The target is a DUF922 domain-containing protein from the bacterium Mucilaginibacter, and the binder is a 64-residue minibinder.

Target sequence: MSQSIRFALLLLLLSFTSRVMAQDEYKLAWRKDSLLKWSDFKGPVDATSKFHALTLAEIFFKYNWALKNNKYIFTFTGGSFLNTNKSWSVQEKQTPALLRHEQVHFDIAEIFARISLQRLTGTEYTATFKTTIDEITEDNLRNMKVMQDLYDEQTDHSKEKKMQARWEIYIANLLKEPGPINPAWLNGPGK
Starting binder: MLLFRIRLRLGNIEVIIEVDYEGGELKPSVEIYFGADDDDDDFYILSRIARIIQDLIELYISLF

In silico complex, binder last:
């Protein structure tokens, strides 16, 4: 293969490069022994929102791969974090109860980060691995949306105190033993 | 040694594709960020672009 083709491919790849961002300090990793503080919510308040806080929790994973003896070998790592620059709260509404509500949003993200890694590592990959990884990711994103929405619906955004307490216990129990994906998890703790 | 990094972002979804050079080998990796507020359509678009870039990287590596 000619040097001209290798050079042209390198130039094409470089055309996709983007500026490296120095924003990693905004990522607050989930830790079992470290609860959120209101000082972690550094984002601008959305004045149009009827809610007094927003938790923007994200999941990530990283993989590399090699093809050895016609077998794809993958390494996956990952976790969850709070985006401190896009999570916000109204200062006058910063109560311990509301903070516990926001902590559960972050805890749900951590649960799905663990589920994501389990599914990714538990899958046998072929040459179509990019599609397979995308399908797992899309399904995990969809399931996380369902649980996050149900949590807010059933707790009336922290205002239904009985359901809030039930969700806090339910999520704490899931964090102790994140087992295989069970569709019943998406239904919450029940009434 | 990091040779290059390609960062794709749409909304809060982010895909980072890196190629490192180690021990005479090119080693690609992919990192994906997403959350519950992200749009499924945004993920669909970003993943398709990322796959094209990954295919180009694999082609480049295969020429060595």
């Amino acid at each position: 293969m000619s040097q001209s083709i290798r050079f042209a491919l390198l130039l094409l790849l470089l055309s996709f490069t983007s500026r490296v961002m120095a924003q990693d300090e905004y990522k607050l990793a989930w830790r079992k022994d470290s609860l959120l503080k209101w000082s972690d919510f550094k984002g601008p308040v959305d004045a149009t929102s009827k809610f007094h806080a927003l938790t923007l929790a994200e999941i990530f994973f990283k993989y590399n791969w090699a093809l050895k003896n016609n077998k794809y070998i993958f390494t996956f790592t990952g976790g969850s974090f709070l985006n401190t620059n896009k999570s916000w709260s109204v200062q006058e509404k910063q109560t311990p109860a509301l903070l516990r509500h926001e902590q559960v949003h972050f805890d749900i993200a951590e649960i799905f980060a663990r589920i994501s890694l389990q599914r990714l590592t538990g899958t046998e990959y072929t040459a179509t691995f990019k599609t397979t990884i995308d399908e797992i990711t899309e399904d995990n994103l969809r399931n996380m949306k369902v649980m996050q929405d149900l949590y807010d619906e059933q707790t009336d955004h922290s205002k239904e105190k009985k359901m809030q307490a039930r969700w806090e216990i339910y999520i704490a129990n899931l964090l102790k033993e994140p087992g295989p994906i069970n569709p019943a998890w998406l239904n919450g703790p029940g009434k | 040694m990091l040779l290059f990094r390609i960062r794709l972002r749409l909304g809060n979804i982010e895909v980072i594709i890196e190629v490192d050079y180690e021990g005479g080998e090119l080693k690609p990796s992919v990192e994906i960020y997403f959350g519950a507020d992200d749009d499924d359509d945004d993920f669909y678009i970003l993943s398709r672009i990322a796959r094209i870039i990954q295919d180009l990287i694999e082609l480049y590596i295969s020429l060595f």

Everything below, structures and outcomes alike, was computed rather than measured, so real experiments could tell a different story.

The first step made three swaps in the starting design: proline in place of Ile6, glutamate in place of Asp38 and methionine in place of Leu56. Ile6, on the binder's first strand, packed against the target's Phe16 and Thr17. Asp38, in a loop, only grazed Leu141, and Leu56, on the helix, sat against Leu12. Against the target, this trio was predicted to make for a much worse binder, so the starting design stayed the current lead. Pro6 lost its predecessor's contacts, while Met56 kept Leu12 and Glu38 gained a backbone hydrogen bond to Lys145. Proline often disturbs strands, which may have contributed, but the three swaps can't be separated.

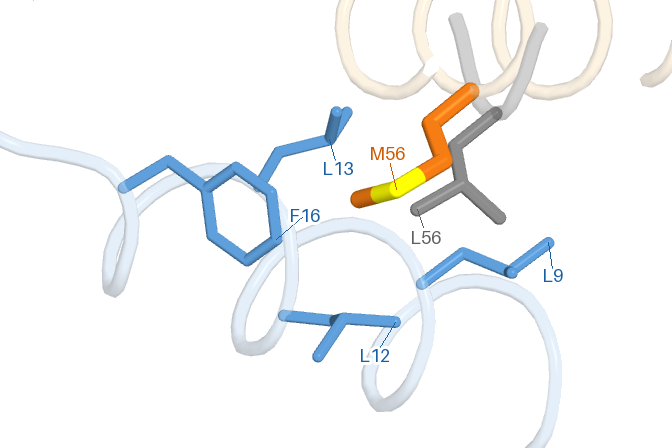
Methionine in place of Leu56, with the old side chain in gray, the new one in orange and the target's Leu9, Leu12, Leu13 and Phe16 in blue. Dashes in these pictures mark polar contacts in a single prediction; only those that persist from model to model count as bonds in the text.

The second step returned to two of those positions, with threonine in place of Ile6 and tyrosine in place of Asp38, and added arginine in place of Ile57. Ile57, on the helix, packed against the target's Leu13. Given these swaps, the variant was expected to fall far short of the current lead, which didn't change. No trustworthy placement emerged for the new side chains, so there are no contacts to interpret. One plausible factor is that Arg57 put a charge where an oily residue had faced a leucine.

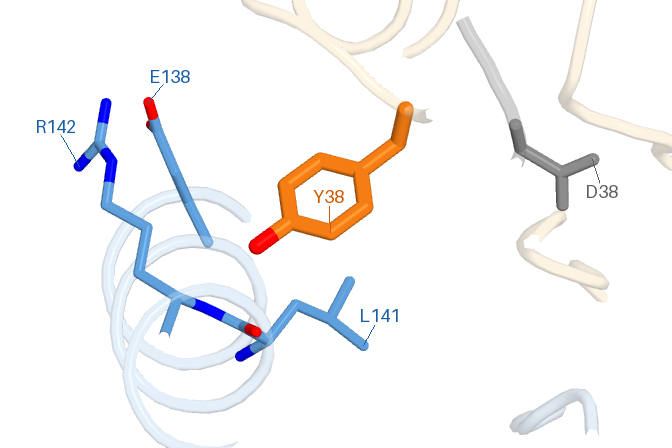
Tyrosine in place of Asp38, near the target's Glu138, Leu141 and Arg142.

The third step was a single swap, lysine in place of Glu58. This helix residue packed against the target's Trp65 and formed a salt bridge with Lys130. It was the Lys58 variant whose binding was modelled here, and that binding came out weaker than the current lead's, so Glu58 was kept. Lys58 held no lasting contact with the target. Elsewhere, the binder's Phe4 lost Leu13 and Gln54 lost its hydrogen bond to Tyr63. The likely reason is charge: a lysine facing Lys130 would repel it, where glutamate attracted it.

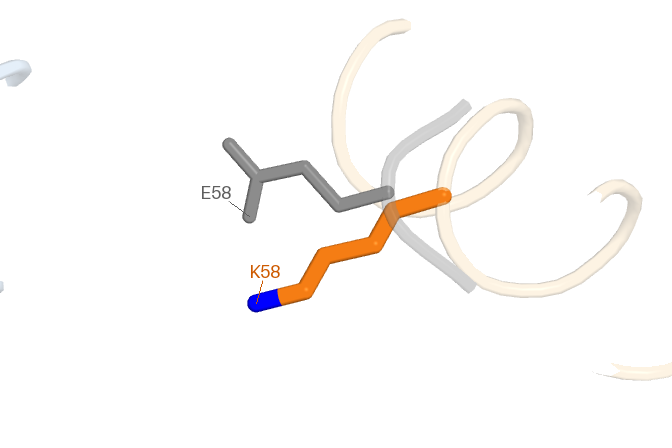
Lysine in place of Glu58, with the old binder laid onto the new pose and no target residue close enough to be drawn.

The fourth step put proline in place of Asp38, the loop residue that made only slight contact with the target's Leu141. What was modelled in this case appeared to impair binding, and the current lead stood. Yet Pro38 itself packed more fully against Leu141. The losses were nearby: Phe34 and Ala36 both let go of the target's Met144, and Asn12 lost its hydrogen bond to Lys86. Proline's rigidity may have shifted the loop, so that a better local contact cost more than it gave.

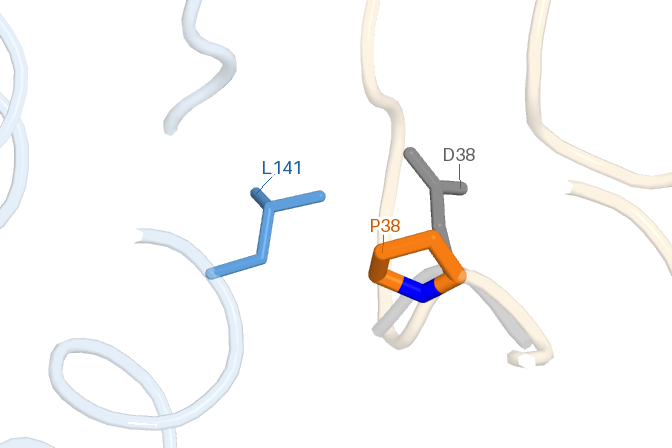
Proline in place of Asp38, beside the target's Leu141.

The fifth step combined phenylalanine in place of Gly35, aspartate in place of Ala36 and tryptophan in place of Ile57. Gly35 lightly touched the target's Ala57, Glu58, Leu141 and Met144; Ala36 packed against Met144, Lys145 and Gln148; Ile57 met Leu13. Against the target, the combination was predicted to make for a far worse binder, and the current lead remained. The model gave no dependable position for any of the new side chains. Two of them are much bulkier than what they replaced, so crowding is a reasonable suspicion, though no single swap can be blamed.

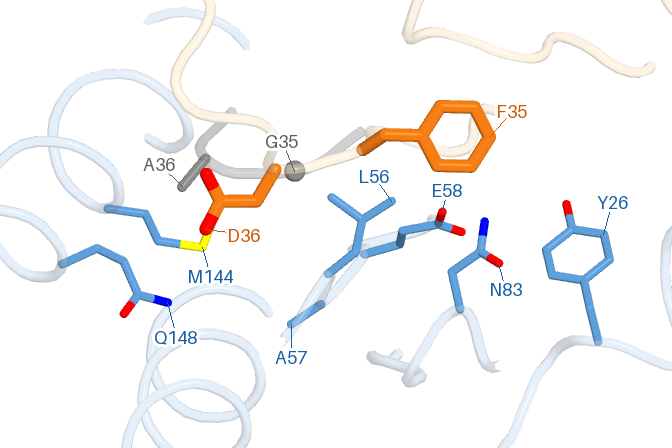
Phenylalanine in place of Gly35 and aspartate in place of Ala36, with the target's Tyr26, Leu56, Ala57, Glu58, Asn83, Met144 and Gln148.

The sixth step placed phenylalanine at Ile6, aspartate at Asn12 and glycine at Tyr60. Ile6 packed against the target's Phe16 and Thr17, Asn12 hydrogen-bonded to Lys86 from a loop, and Tyr60, on the helix, covered Arg6, Leu9, Leu10 and Leu13. Given the three swaps, the variant was expected to fall short of the current lead, which carried on unaltered. Asp12 did form a salt bridge with Lys86, but Phe6 and Gly60 held nothing steadily. Glycine has no side chain to cover those leucines, which probably hurt, although the swaps came together.

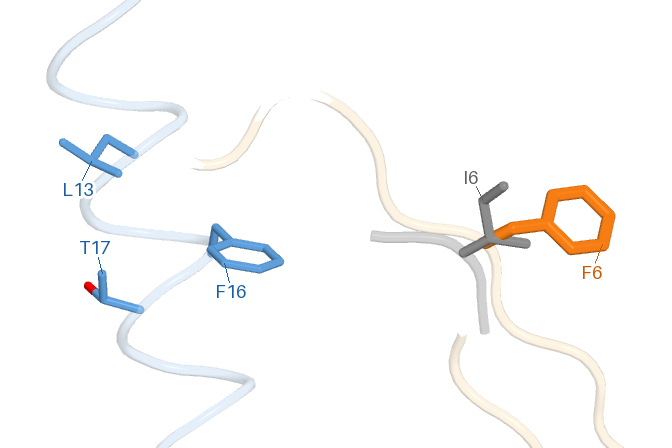
Phenylalanine in place of Ile6, near the target's Leu13, Phe16 and Thr17.

The seventh step tested aspartate in place of Phe43. Phe43 sat on the helix against the target's Asp134, Thr137 and Glu138. It was the Asp43 variant whose binding was assessed, and that binding was predicted to be much weaker than the current lead's, so Phe43 stayed. The new residue had no reliable modelled position. Still, the chemistry suggests a reason: the swap gave up a large aromatic surface and brought a negative charge towards two acidic target residues.

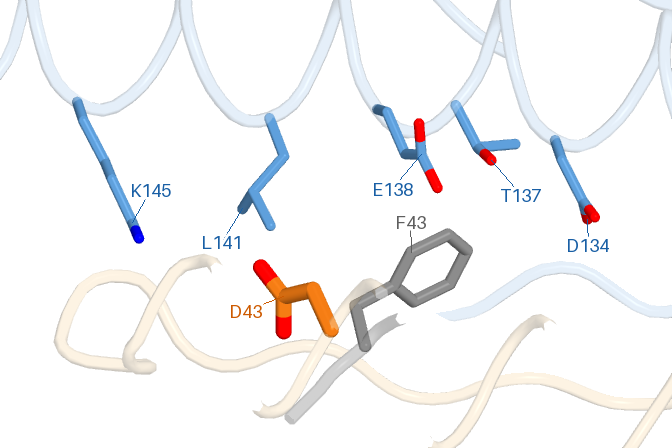
Aspartate in place of Phe43, with the target's Asp134, Thr137, Glu138, Leu141 and Lys145.

The eighth step reversed a charge, with glutamate in place of Arg7. On the first strand, Arg7 packed against the target's Met21, and its backbone hydrogen-bonded to Ser18. What was modelled here appeared to leave binding about the same, and the current lead kept its arginine. Glu7 made only a faint contact with the target's Arg19, while the binder's Gln54 and Glu58 both picked up Trp65. Those gains may have offset the loss, and the side chain at 7 seems to matter little.

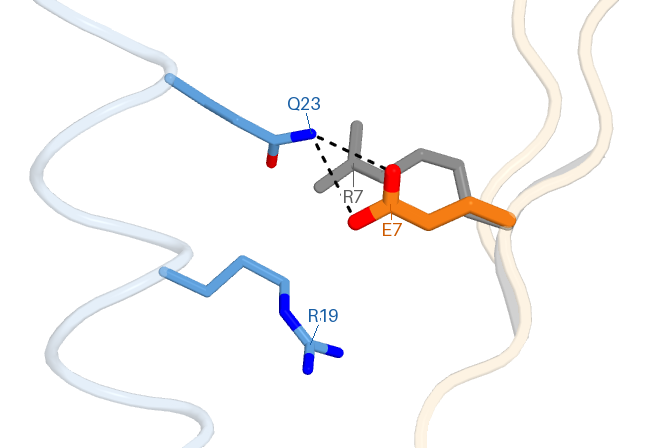
Glutamate in place of Arg7, with the old binder laid onto the new pose and the target's Arg19 and Gln23 drawn.

The ninth step swapped leucine in for Phe64, the binder's last residue, which packed against the target's Arg6. Against the target, this was predicted to make for an essentially unchanged binder, so the current lead wasn't replaced. Leu64 didn't hold on to Arg6. Losing that contact at so little cost suggests that it contributed little.

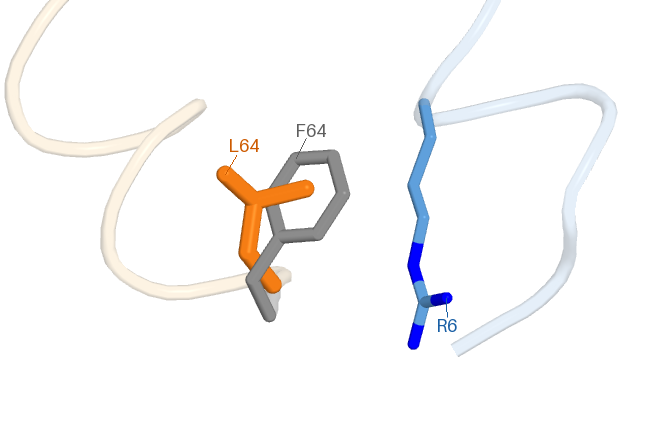
Leucine in place of Phe64, near the target's Arg6.

The tenth step put tryptophan in place of Glu31, a residue on the third strand that packed along the target's Lys62. Given this swap, the variant was expected to roughly equal the current lead, which was retained. Trp31 kept Lys62 and added Phe60, but Arg7's backbone lost its hydrogen bond to Ser18. The extra aromatic contact perhaps only made up for losses such as that one and the missing negative charge beside a lysine.

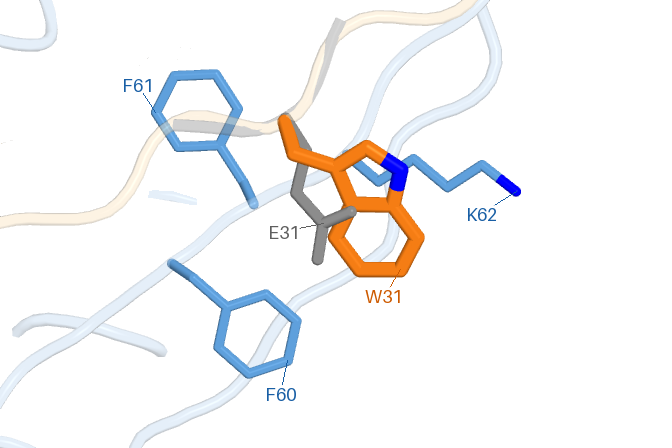
Tryptophan in place of Glu31, with the target's Phe60, Phe61 and Lys62.

The eleventh step moved one position along the same strand, to phenylalanine in place of Ile32. Ile32 paired backbone to backbone with the target's Phe61 and packed against it. It was the Phe32 variant whose binding was modelled, and that binding was about on par with the current lead's, which stayed in place. Phe32 kept both interactions with Phe61, and Gln54 and Glu58 again reached Trp65. One greasy side chain had replaced another, which fits the small effect.

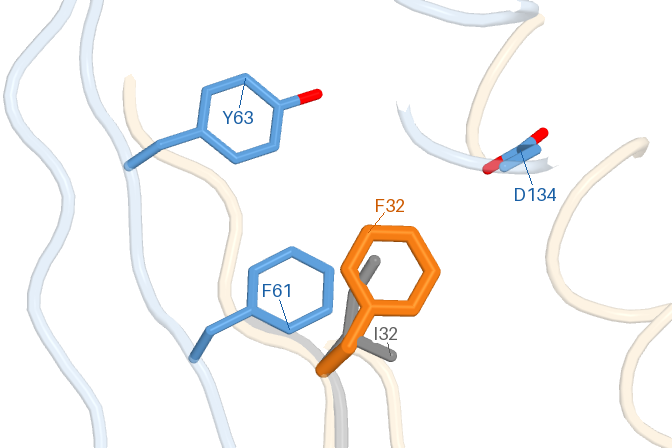
Phenylalanine in place of Ile32, with the target's Phe61, Tyr63 and Asp134.

The twelfth step was tyrosine in place of Phe34, also on the third strand. Phe34 paired with the target's Ile59 through its backbone and packed against Ile59, Phe61, Thr137, Leu141 and Met144. What was modelled in this case appeared to enhance binding, and the Tyr34 design became the current lead. Tyr34 kept every one of those contacts and added a hydrogen bond to Asn140. That is the probable reason: the same aromatic ring, plus a hydroxyl with a polar partner.

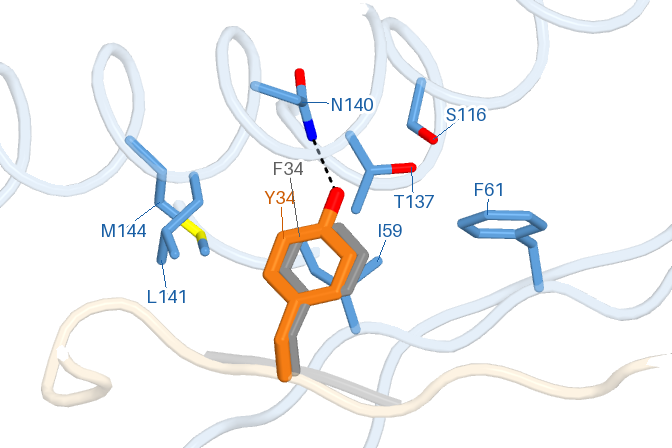
Tyrosine in place of Phe34, with the target's Ile59, Phe61, Ser116, Thr137, Asn140, Leu141 and Met144.

The thirteenth step, built on Tyr34, brought isoleucine in place of Ser29, tryptophan in place of Ile53 and leucine in place of Tyr60. In this lead, Ser29 packed against the target's Asn64, Ile53 against Phe16, and Tyr60 against Arg6 and Leu10. Against the target, the trio was predicted to make for a binder much like the current lead, which was kept. Ile29 shifted to Lys62, Trp53 held Phe16, and Leu60 moved to Leu9. Tyr33 and Arg51 each lost a hydrogen bond, to Lys27 and Thr131. Gains and losses may simply have balanced.

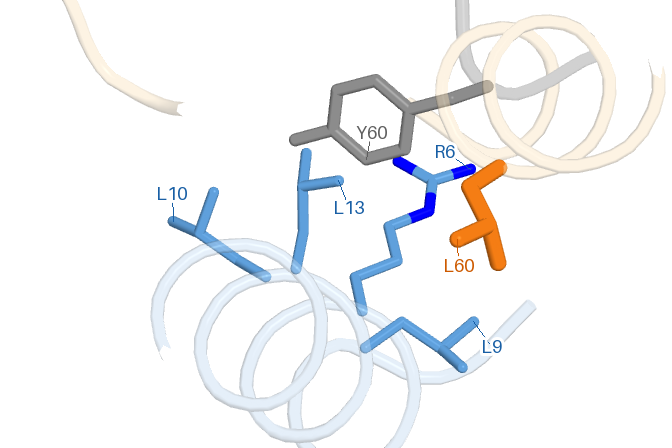
Leucine in place of Tyr60, with the target's Arg6, Leu9, Leu10 and Leu13.

The fourteenth step joined glutamine in place of Ile6, leucine in place of Asp40 and phenylalanine in place of Tyr60. Ile6 packed against the target's Phe16; Asp40, on the helix, only brushed Leu141, Arg142 and Lys145; Tyr60 lay on Arg6 and Leu10. Given these swaps, the variant was expected to surpass the current lead, and it took over that role with all three aboard. Leu40 now packed against Leu141 and Phe60 against Leu13, while Gln6 hardly touched Phe16. More oily contact at 40 and 60 is a sensible explanation, but the share of each swap is unknown.

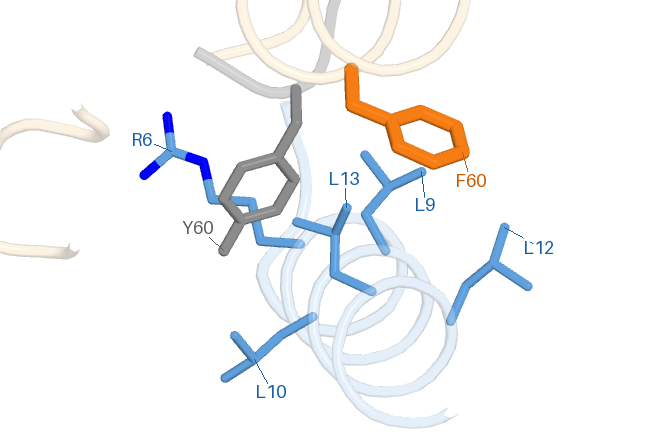
Phenylalanine in place of Tyr60, with the target's Arg6, Leu9, Leu10, Leu12 and Leu13.

The fifteenth step returned to the third strand with tyrosine in place of Ile32, which still paired with and packed against the target's Phe61. It was the Tyr32 variant whose binding was assessed, and that binding was predicted to be about level with the current lead's, so Ile32 remained. Tyr32 preserved both interactions and gained a hydrogen bond to Asp134. The contacts don't explain why this brought no improvement.

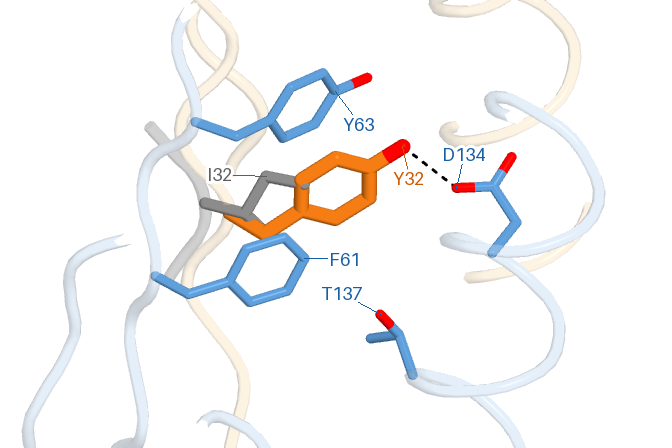
Tyrosine in place of Ile32, with the target's Phe61, Tyr63, Asp134 and Thr137.

The best design overall was therefore the one from the fourteenth step, predicted to bind better than the start. It carries Gln6, Tyr34, Leu40 and Phe60.

Final binder: MLLFRQRLRLGNIEVIIEVDYEGGELKPSVEIYYGADDDLDDFYILSRIARIIQDLIELFISLF

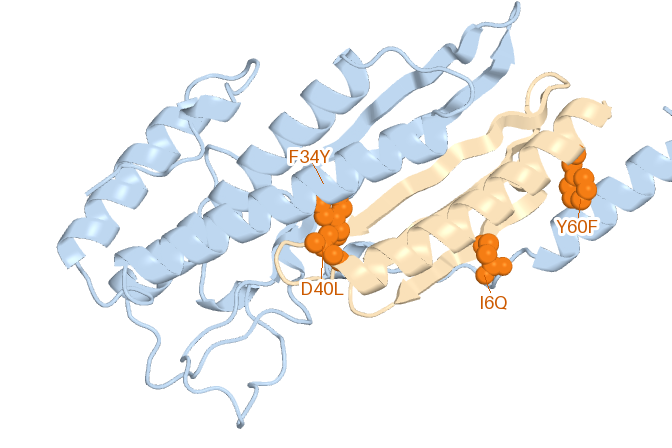
The whole final complex, with the target in pale blue, the binder in pale orange and the side chains that differ from the start as orange spheres.

What does this target want from a binder? The predictions favor a third strand that pairs with the target's own strand at Ile59, Phe61 and Tyr63. Position 34 carries much of this region and favors tyrosine, an aromatic ring with a hydroxyl near Asn140. Position 32 accepts isoleucine, phenylalanine or tyrosine about equally.

On the helix, position 43 favors a large aromatic residue and position 58 an acid, close to Lys130. Aspartate at 43 and lysine at 58 were each predicted to be harmful on their own. Positions 40 and 60 seem to suit oily side chains facing Leu141 and the leucines around Leu13, though that rests on swaps made together. Glycine at 60 appeared only in a losing combination.

Some places call for caution. Proline at 38 was predicted to hurt by itself, even with a better local contact. Changes at 35, 36 and 57 appeared only in combinations that fared badly, so they are suspects rather than proven faults. Position 6 is unsettled: proline, threonine and phenylalanine sat in losing sets, glutamine in a winning one. Positions 7, 31 and 64 tolerated the single swaps tried, which makes them less promising places to look for gains.

The broader lesson is to match charge to the neighborhood, keep the oily contacts covered, and add a polar group where it costs no existing contact. Even then, as Tyr32 showed, a new hydrogen bond doesn't guarantee a better prediction.